Interviewer: The target is galectin-3-like isoform X1 from Rhinatrema bivittatum, possibly a single domain of it: MADVQRSEYRKPLNLFMDHRIKITVVGELLVNSNRFSINLVKDDKNTALHFNPRIRDSRTIVCNTKIDGVWGQEEKQEDNVPFTSGQKFKIDIECEEDYFKVYVDGKHVVTYKARYKPMSDINFLTVTGDFTVTQASISRKY

The starting design is a nanobody, numbered sequentially along its chain: EVQLVESGGGLVQAGGSLRLSCVASGIGANLDFMAWYRQPPGNERDWVATIFDDRTNYADSVKGRFTVSRDNAKNTLYLQMNSLEPEDTATYYCWDFNKDIWGQGTLVTVSS

Co-folded model of the target and the binder:
Amino acid sequence: MADVQRSEYRKPLNLFMDHRIKITVVGELLVNSNRFSINLVKDDKNTALHFNPRIRDSRTIVCNTKIDGVWGQEEKQEDNVPFTSGQKFKIDIECEEDYFKVYVDGKHVVTYKARYKPMSDINFLTVTGDFTVTQASISRKY
Amino acid sequence: EVQLVESGGGLVQAGGSLRLSCVASGIGANLDFMAWYRQPPGNERDWVATIFDDRTNYADSVKGRFTVSRDNAKNTLYLQMNSLEPEDTATYYCWDFNKDIWGQGTLVTVSS
Repeated sequence: MADVQRSEYRKPLNLFMDHRIKITVVGELLVNSNRFSINLVKDDKNTALHFNPRIRDSRTIVCNTKIDGVWGQEEKQEDNVPFTSGQKFKIDIECEEDYFKVYVDGKHVVTYKARYKPMSDINFLTVTGDFTVTQASISRKY
Repeated sequence: EVQLVESGGGLVQAGGSLRLSCVASGIGANLDFMAWYRQPPGNERDWVATIFDDRTNYADSVKGRFTVSRDNAKNTLYLQMNSLEPEDTATYYCWDFNKDIWGQGTLVTVSS
């Protein structure tokens, strides 16, 4: 592979993470988008949540975890993929003690059991692929 | 618009102490998710400390010497710096994570 530059949004979480917070990502899918991912990352070898909507190829949402450089088994969801090229949307990731709940424009999309612990080790939010981030924030859940 | 203004920097001898303040003002100002960073002369900004709720975290280089705190009634974030070393010389900035805004900074010079 030649040196391919992909769109990447990266925001340090400055160790704000725990099981009581919600991460909100607001942005827009590019026209003719194929896929993007929102990632909660400790470091290059460890990704606690890889949330990867695939839009044109398969219309699936793929979630996975990378531990010590090794991806686990993909969890796929095919019937609830609420993403359309060129549209804006709001993605909320609610962190629970044992899982992540992902909502798109207020509607639940996936619940993913946390494989990487502790969540307090998560250091970065990244967004890659055909998605332009306009705002990323955190708040307390109820 | 939200503004962050740091103060309390100055010249201090090694082993001394300073307390920095960061006042948040404007509509929507709050101290929910705040951090201190510092920029040594000629270097990149380095993370120093983070505070939210009842939690704090510190860079290893300052742990045990620096304390972050806040007074929500005054909308003010503090950094208490003890046992200062020449390597702590830097411009110190406060940062609001959610709004992604920085203060103008306050210079701390630690002389040997």

How does it sit?

Designer: All structures and binding changes here come from a computational model, not from measurement. The nanobody covers a hydrophobic patch formed by the target's Leu15, Phe16 and Ile138. Its Phe33, Thr50, Phe52 and Phe97 surround Phe16, while its Trp47 and Asn57 meet Leu15. Around the edge, its Asp53 and Arg55 form salt bridges with the target's Arg140 and Asp18, and its Asn98 hydrogen-bonds to the backbone of Ile138.

Interviewer: Would I regret ordering leucine in place of Phe97 with threonine in place of Asn98?

Designer: Probably; predicted binding gets worse. In CDR3, Phe97 lies against the target's Lys11, Leu13, Phe16, Ser137 and Ile138, with Asn98 bonding alongside. The mutant has no reliable pose, and either mutation could be responsible.

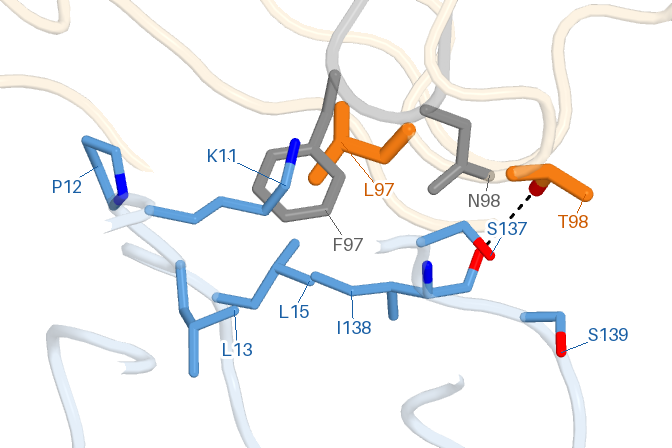
Leu97 and Thr98 near the target's Lys11, Ser137 and Ile138, with old side chains gray, new ones orange and target residues blue. The close-ups each come from a single predicted structure, whose polar contacts are dashed; the text follows the consensus of the predictions, so the two can differ.

Interviewer: What happens with glutamate in place of Asp53 and phenylalanine in place of Trp95?

Designer: Predicted binding goes down. Asp53 pairs with the target's Arg140, and Trp95 rests on its Lys11. Although the mutations preserve charge and aromatic character, the model cannot place the mutant confidently, so the contacts offer no explanation.

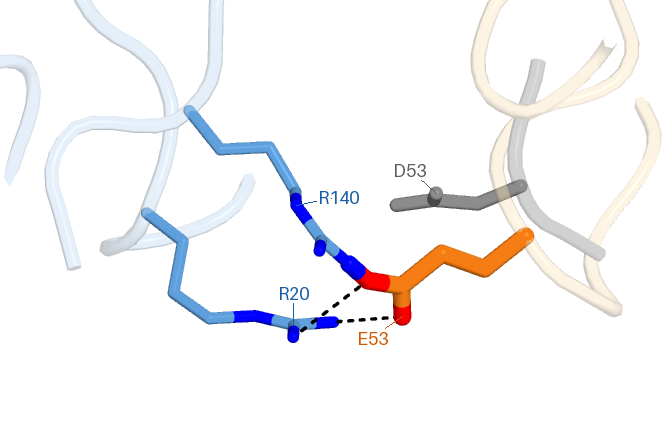
Glutamate in place of Asp53, with the target's Arg20 and Arg140.

Interviewer: Any penalty from threonine in place of Asn98 alone?

Designer: Yes, a predicted penalty, with an uncertain pose. Threonine is shorter, branched and lacks the amide, so it may be unable to reproduce the hydrogen bond to the target's Ile138 backbone.

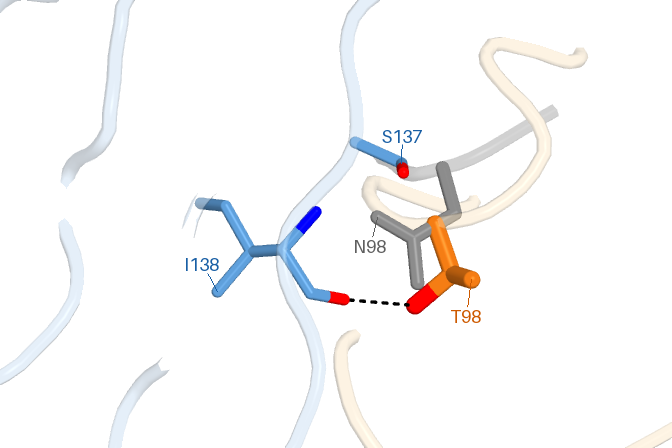
Threonine in place of Asn98, beside the target's Ser137 and Ile138.

Interviewer: Tighter or looser after phenylalanine in place of Met34, leucine in place of Phe52 and threonine in place of Asn98?

Designer: Looser, the model says, and no dependable pose emerges. Met34 only grazes the target's Phe16, whereas Phe52 leans on Phe16 and Ile21. Thr98 is unfavorable by itself, so the other mutations can't be judged.

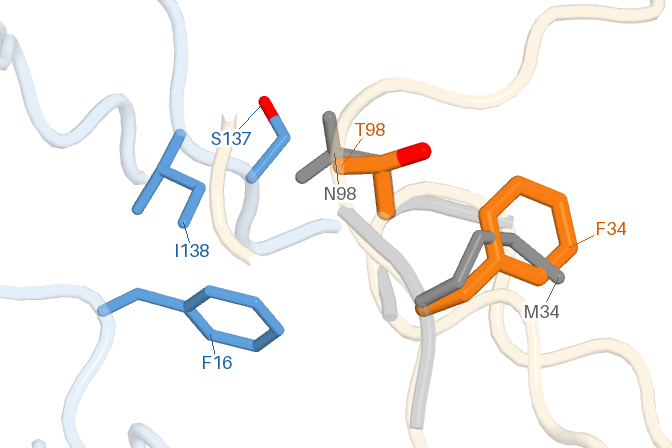
Phe34 and Thr98 laid onto the earlier pose, near the target's Phe16, Ser137 and Ile138.

Interviewer: Which is predicted to bind more tightly, the running best or a mutant with proline in place of Thr50 and tyrosine in place of Phe97?

Designer: The mutant, by prediction, so both mutations carry forward. Pro50 in CDR2 keeps the target's Phe16 and adds Leu15, nonpolar neighbors that suit its ring. Tyr97 gives up Leu13 and Ser137 but gains Pro12, including a backbone hydrogen bond that its hydroxyl plausibly supplies. The binder's Arg55 stops packing against Asp18, though their salt bridge survives. Either mutation could account for the gain.

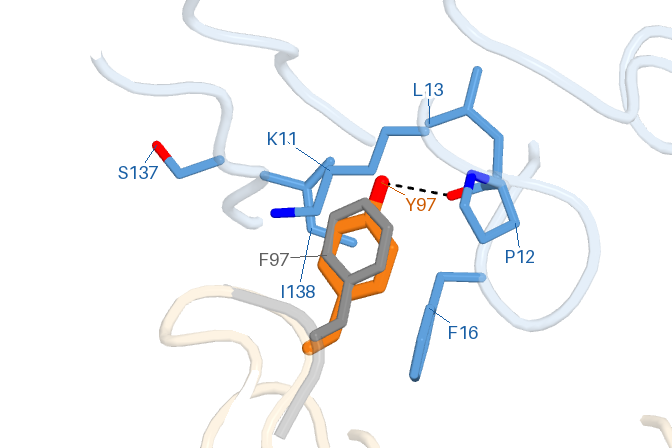
Tyrosine in place of Phe97, among the target's Lys11, Pro12, Phe16 and Ile138.

Interviewer: Would I regret isoleucine in place of Phe33 with threonine in place of Asn98?

Designer: Probably; predicted binding gets far worse. Phe33 in CDR1 covers the target's Phe16, Ile138 and Ser139, but the mutant's pose is too uncertain to show what isoleucine does there. Thr98 again clouds the comparison.

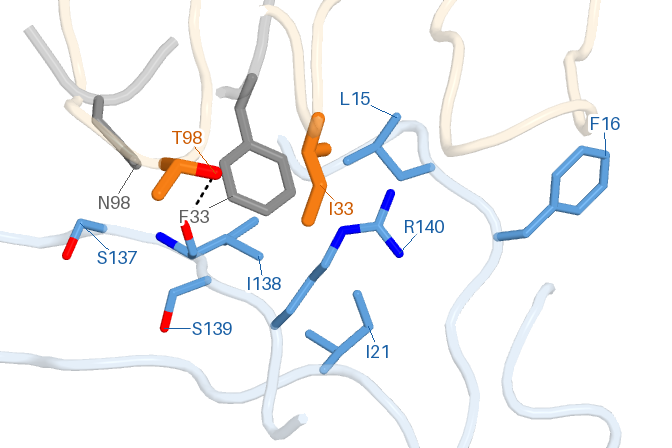
Ile33 and Thr98 by the target's Phe16, Ser137, Ile138 and Ser139.

Interviewer: What happens with arginine in place of both Pro50 and Tyr97?

Designer: Predicted binding falls sharply, and the pose is unresolved. Both positions press on the target's Phe16. I suspect that burying long, charged side chains there is costly, especially with the target's positive Lys11 beside position 97.

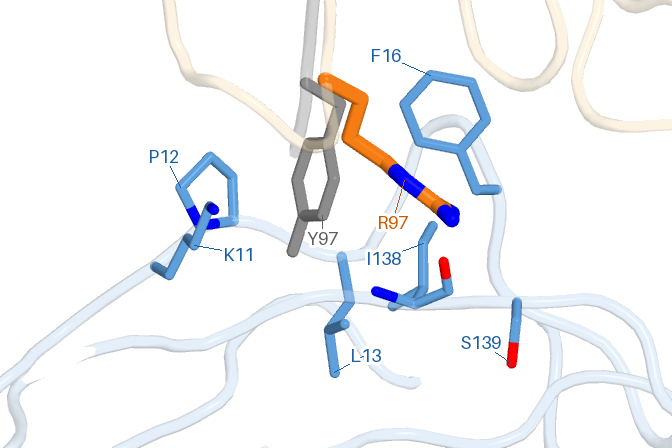
Arginine in place of Tyr97, laid onto the earlier pose near the target's Lys11, Pro12 and Phe16.

Interviewer: Any penalty from valine in place of Ala35, valine in place of Ile51 and tyrosine in place of Phe52?

Designer: None; it's a predicted bonus, and this becomes the running best. Ala35 hardly reaches the target's Leu15 and Phe16, while the larger valine settles against both. Position 51 remains marginal, and Tyr52 keeps Phe16 but drops a contact with Arg140. Val35 filling a gap is a plausible cause, though it isn't isolated.

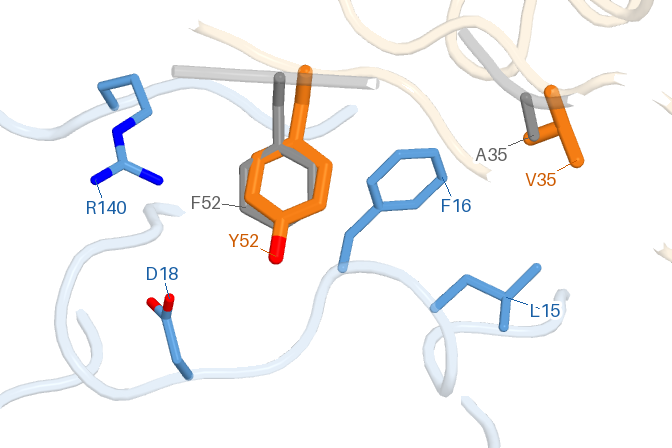
Tyr52 and Val35 with the target's Leu15, Phe16 and Arg140.

Interviewer: Tighter or looser after tryptophan in place of Phe33?

Designer: Looser, in the model. Tryptophan retains the target's Phe16, Ile138 and Ser139 and adds Arg140, while the binder's Trp95 picks up Lys11. Those contacts don't explain the decline, but they show that touching more need not mean fitting better.

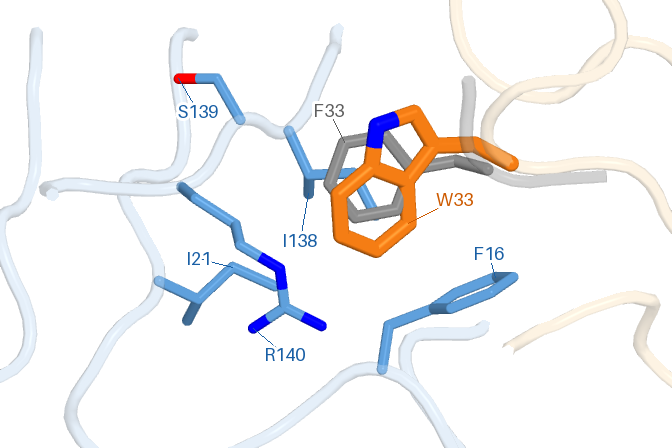
Tryptophan in place of Phe33, against the target's Phe16, Ile138, Ser139 and Arg140.

Interviewer: How does the running best compare with tyrosine in place of Phe33, tyrosine in place of Val51 and glutamine in place of Tyr52?

Designer: The running best is predicted to bind more tightly. Tyr33 loses the target's Ser139, Tyr51 stays peripheral, and Gln52 still meets Phe16 but without an aromatic ring. The pose shifts, taking the binder's Val35 off Phe16 and its Asn98 out of packing range of Ile138, which suggests a poorer overall fit.

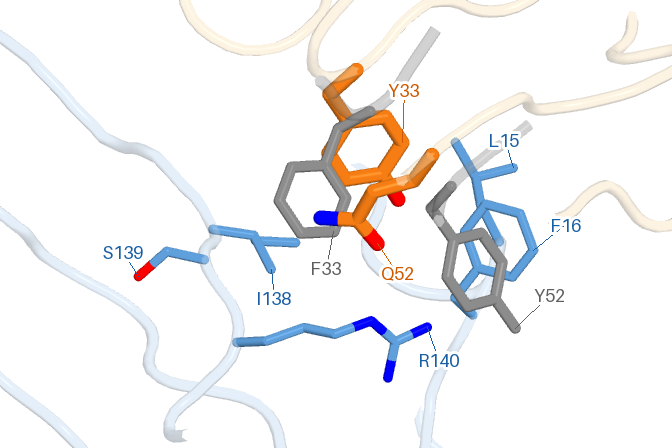
Tyr33 and Gln52 near the target's Phe16, Ile138 and Ser139.

Interviewer: Would I regret arginine in place of Phe33, asparagine in place of Asp53 and leucine in place of Tyr97?

Designer: Probably; predicted binding is much worse, with no trustworthy pose. This puts a charge by the target's Phe16, removes the salt bridge to Arg140 and discards the hydroxyl near Pro12. Their separate costs are unknown.

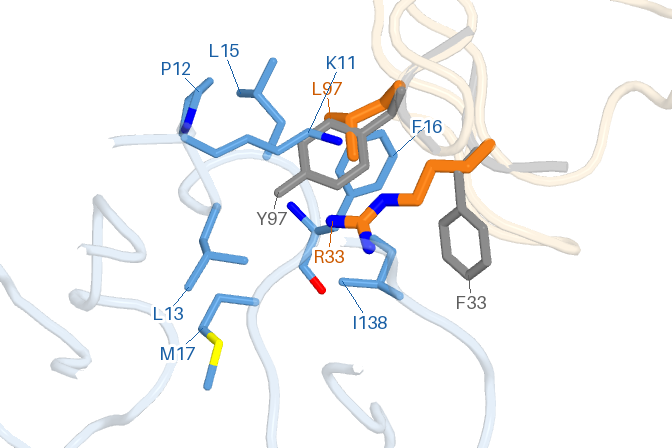
Leu97 and Arg33 laid onto the earlier pose, around the target's Pro12, Phe16 and Ile138.

Interviewer: What happens with glutamate in place of Tyr52, tyrosine in place of Asp53 and glycine in place of Arg55?

Designer: Predicted binding drops a long way, and the model finds no convincing placement. A charge replaces the ring on the target's Phe16, and the salt-bridge partners of its Arg140 and Asp18 disappear. No single mutation can be blamed.

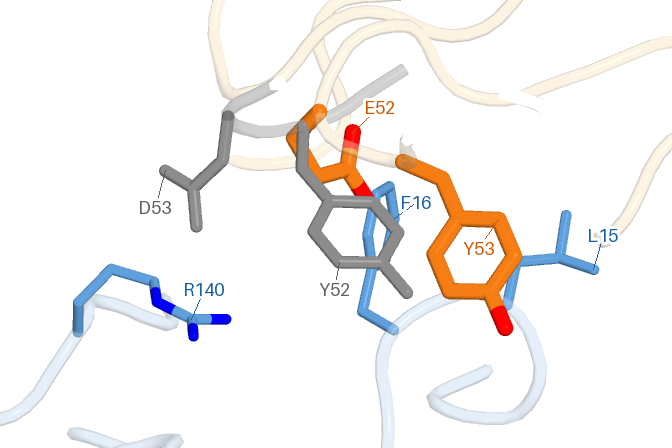
Glu52 and Tyr53 laid onto the earlier pose, near the target's Phe16 and Arg140.

Interviewer: Any penalty from isoleucine in place of Phe33, phenylalanine in place of Tyr52 and arginine in place of Asn57?

Designer: None; the model gives a bonus, and all are kept. Ile33 holds the target's Phe16 and Ile138 while releasing Ser139. Phe52 reaches beyond Phe16 to Ile21 and Arg140. Asn57 has no stable contact by now, whereas the longer arginine hydrogen-bonds to Leu15's backbone. The binder's Asn98 loses its packing on Ile138 but keeps the hydrogen bond. The credit belongs to the combination.

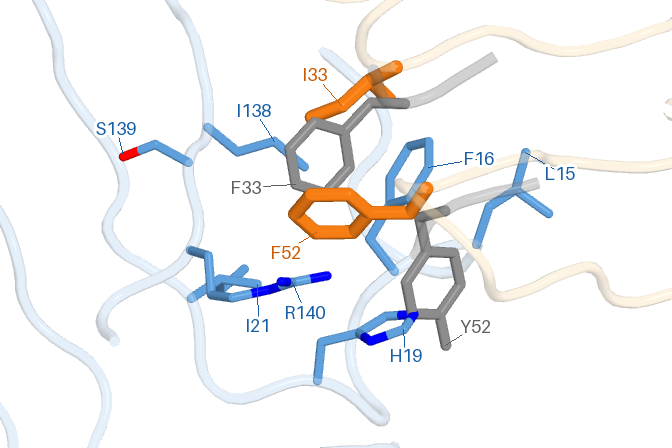
Phe52 and Ile33 with the target's Phe16, Ile21, Ile138 and Arg140.

Interviewer: Tighter or looser after phenylalanine in place of Asn98?

Designer: Much looser by prediction, and the pose becomes doubtful. Asn98 touches the target's Ser137 and bonds to Ile138's backbone. Phenylalanine's side chain cannot hydrogen-bond that way, and since threonine also fares poorly, the site seems to prefer the amide's shape and polarity.

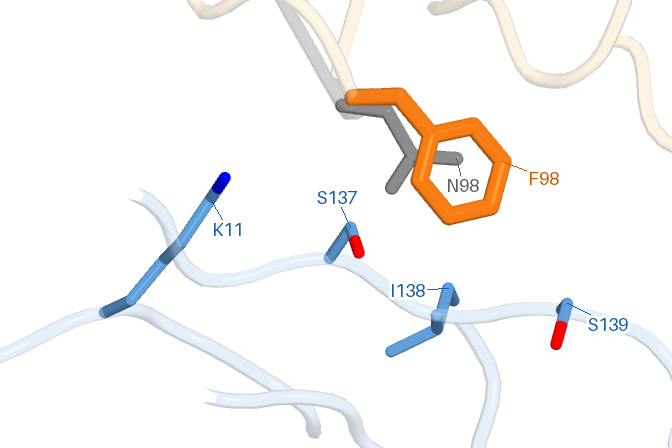
Phenylalanine in place of Asn98, laid onto the earlier pose beside the target's Ser137 and Ile138.

Interviewer: Which is expected to bind more tightly, the running best or a mutant with methionine in place of Ile33, glutamine in place of Phe52 and tryptophan in place of Tyr97?

Designer: The running best, by a wide predicted margin. Met33 keeps the same partners, and Trp97 preserves the backbone bonds while adding the target's Leu13 and Ser137. But Gln52 loses Ile21 and Arg140. Elsewhere, the binder's Pro50 gains Asn14 and its Trp95 gains Lys11, while its Val35 and Arg57 let go of Leu15 and its Asp53 stops packing on Arg140. The losses apparently outweigh the gains.

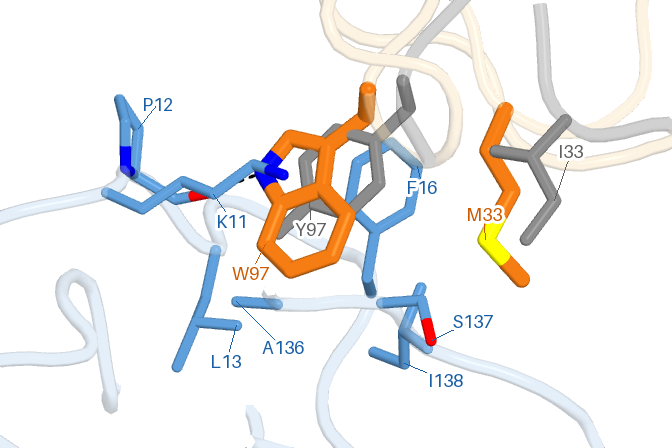
Trp97 and Met33 among the target's Lys11, Pro12, Phe16 and Ile138.

Interviewer: Would I regret alanine in place of Phe52, tyrosine in place of Asp53 and glutamine in place of Tyr97?

Designer: Probably; predicted binding is far worse, with no settled pose. Both rings flanking the target's Phe16 go, along with the salt bridge to Arg140. Stripping that hydrophobic cover could be enough, though the effects can't be separated.

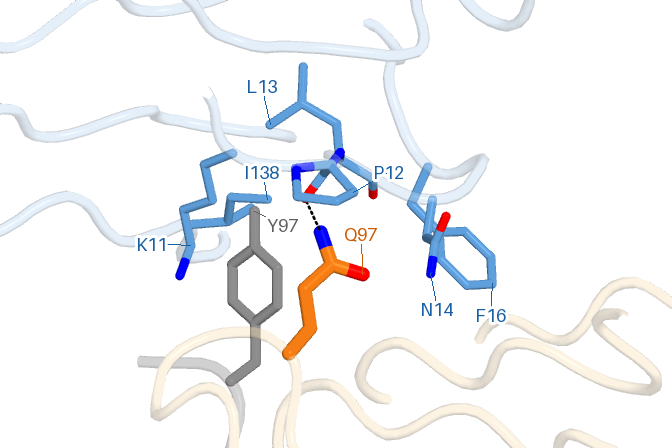
Glutamine in place of Tyr97, near the target's Lys11, Pro12 and Phe16.

Interviewer: What happens with alanine in place of Val35 and asparagine in place of Arg57?

Designer: Predicted binding goes down. Both are reversions that retreat from the target's Leu15: alanine no longer holds a contact, and asparagine merely brushes it, without the backbone bond. At least one of the longer side chains seems to matter.

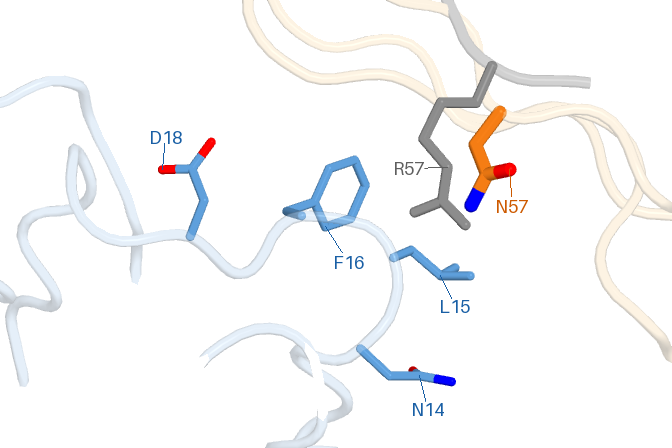
Asparagine in place of Arg57, by the target's Leu15 and Asp18.

Interviewer: Any penalty from tyrosine in place of Asp53 alone?

Designer: None; it's a predicted bonus, and it stays. The salt bridge to the target's Arg140 goes, but tyrosine lies against Arg140 and Ser139, and aromatic rings often sit well on arginine. Meanwhile the binder's Arg57 takes over the Asp18 salt bridge from Arg55. The earlier mutants containing Tyr53 may therefore have suffered from their other mutations.

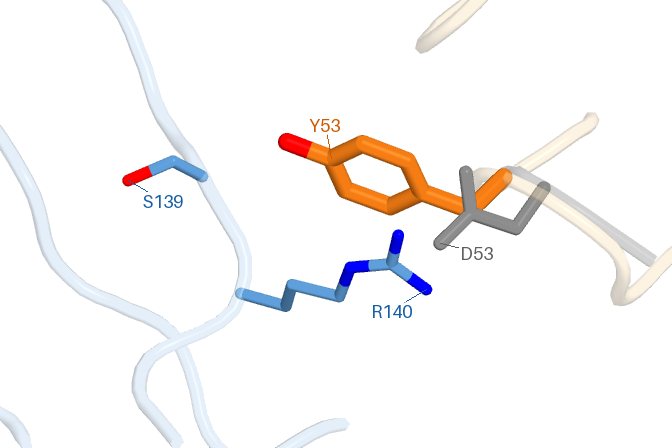
Tyrosine in place of Asp53, beside the target's Ser139 and Arg140.

Interviewer: Which design comes out best overall?

Designer: That last mutant, which has a confidently modelled interface and far better predicted binding than the start. Its new residues are Ile33, Val35, Pro50, Val51, Tyr53, Arg57 and Tyr97: EVQLVESGGGLVQAGGSLRLSCVASGIGANLDIMVWYRQPPGNERDWVAPVFYDRTRYADSVKGRFTVSRDNAKNTLYLQMNSLEPEDTATYYCWDYNKDIWGQGTLVTVSS

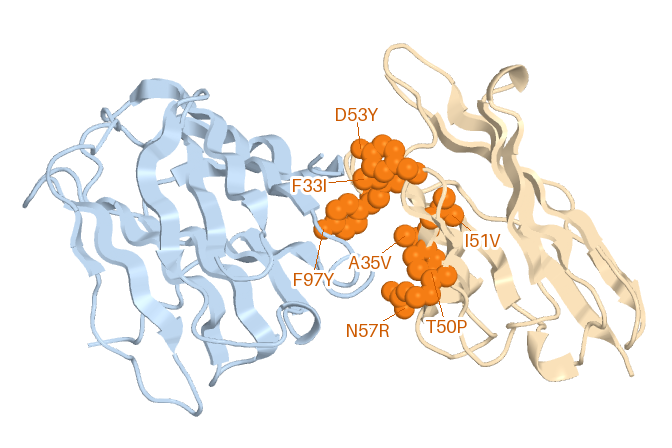
The final complex, with the target pale blue, the binder pale orange and side chains that differ from the start as orange spheres.

Interviewer: What does this target want from a binder?

Designer: The predictions favor close, nonpolar cover over the target's Leu15, Phe16 and Ile138. The binder supplies it with compact Ile33, Val35 and Pro50, a broadly contacting Phe52, and the framework's Tyr37 and Trp47. Around that center, they favor hydrogen bonds to the target's backbone: Tyr97 to Lys11 and Pro12, Asn98 to Ile138, and Arg57 to Leu15. Arg57 also pairs with the target's Asp18, and the target's Arg140 is better served here by tyrosine at 53 than by aspartate.

The clearest things to avoid, each seen as a single mutation, are threonine or phenylalanine at 98 and tryptophan at 33. Less certainly, since the evidence comes from combinations, the predictions favor keeping rings at 52 and 97 and keeping charged side chains off the target's Phe16.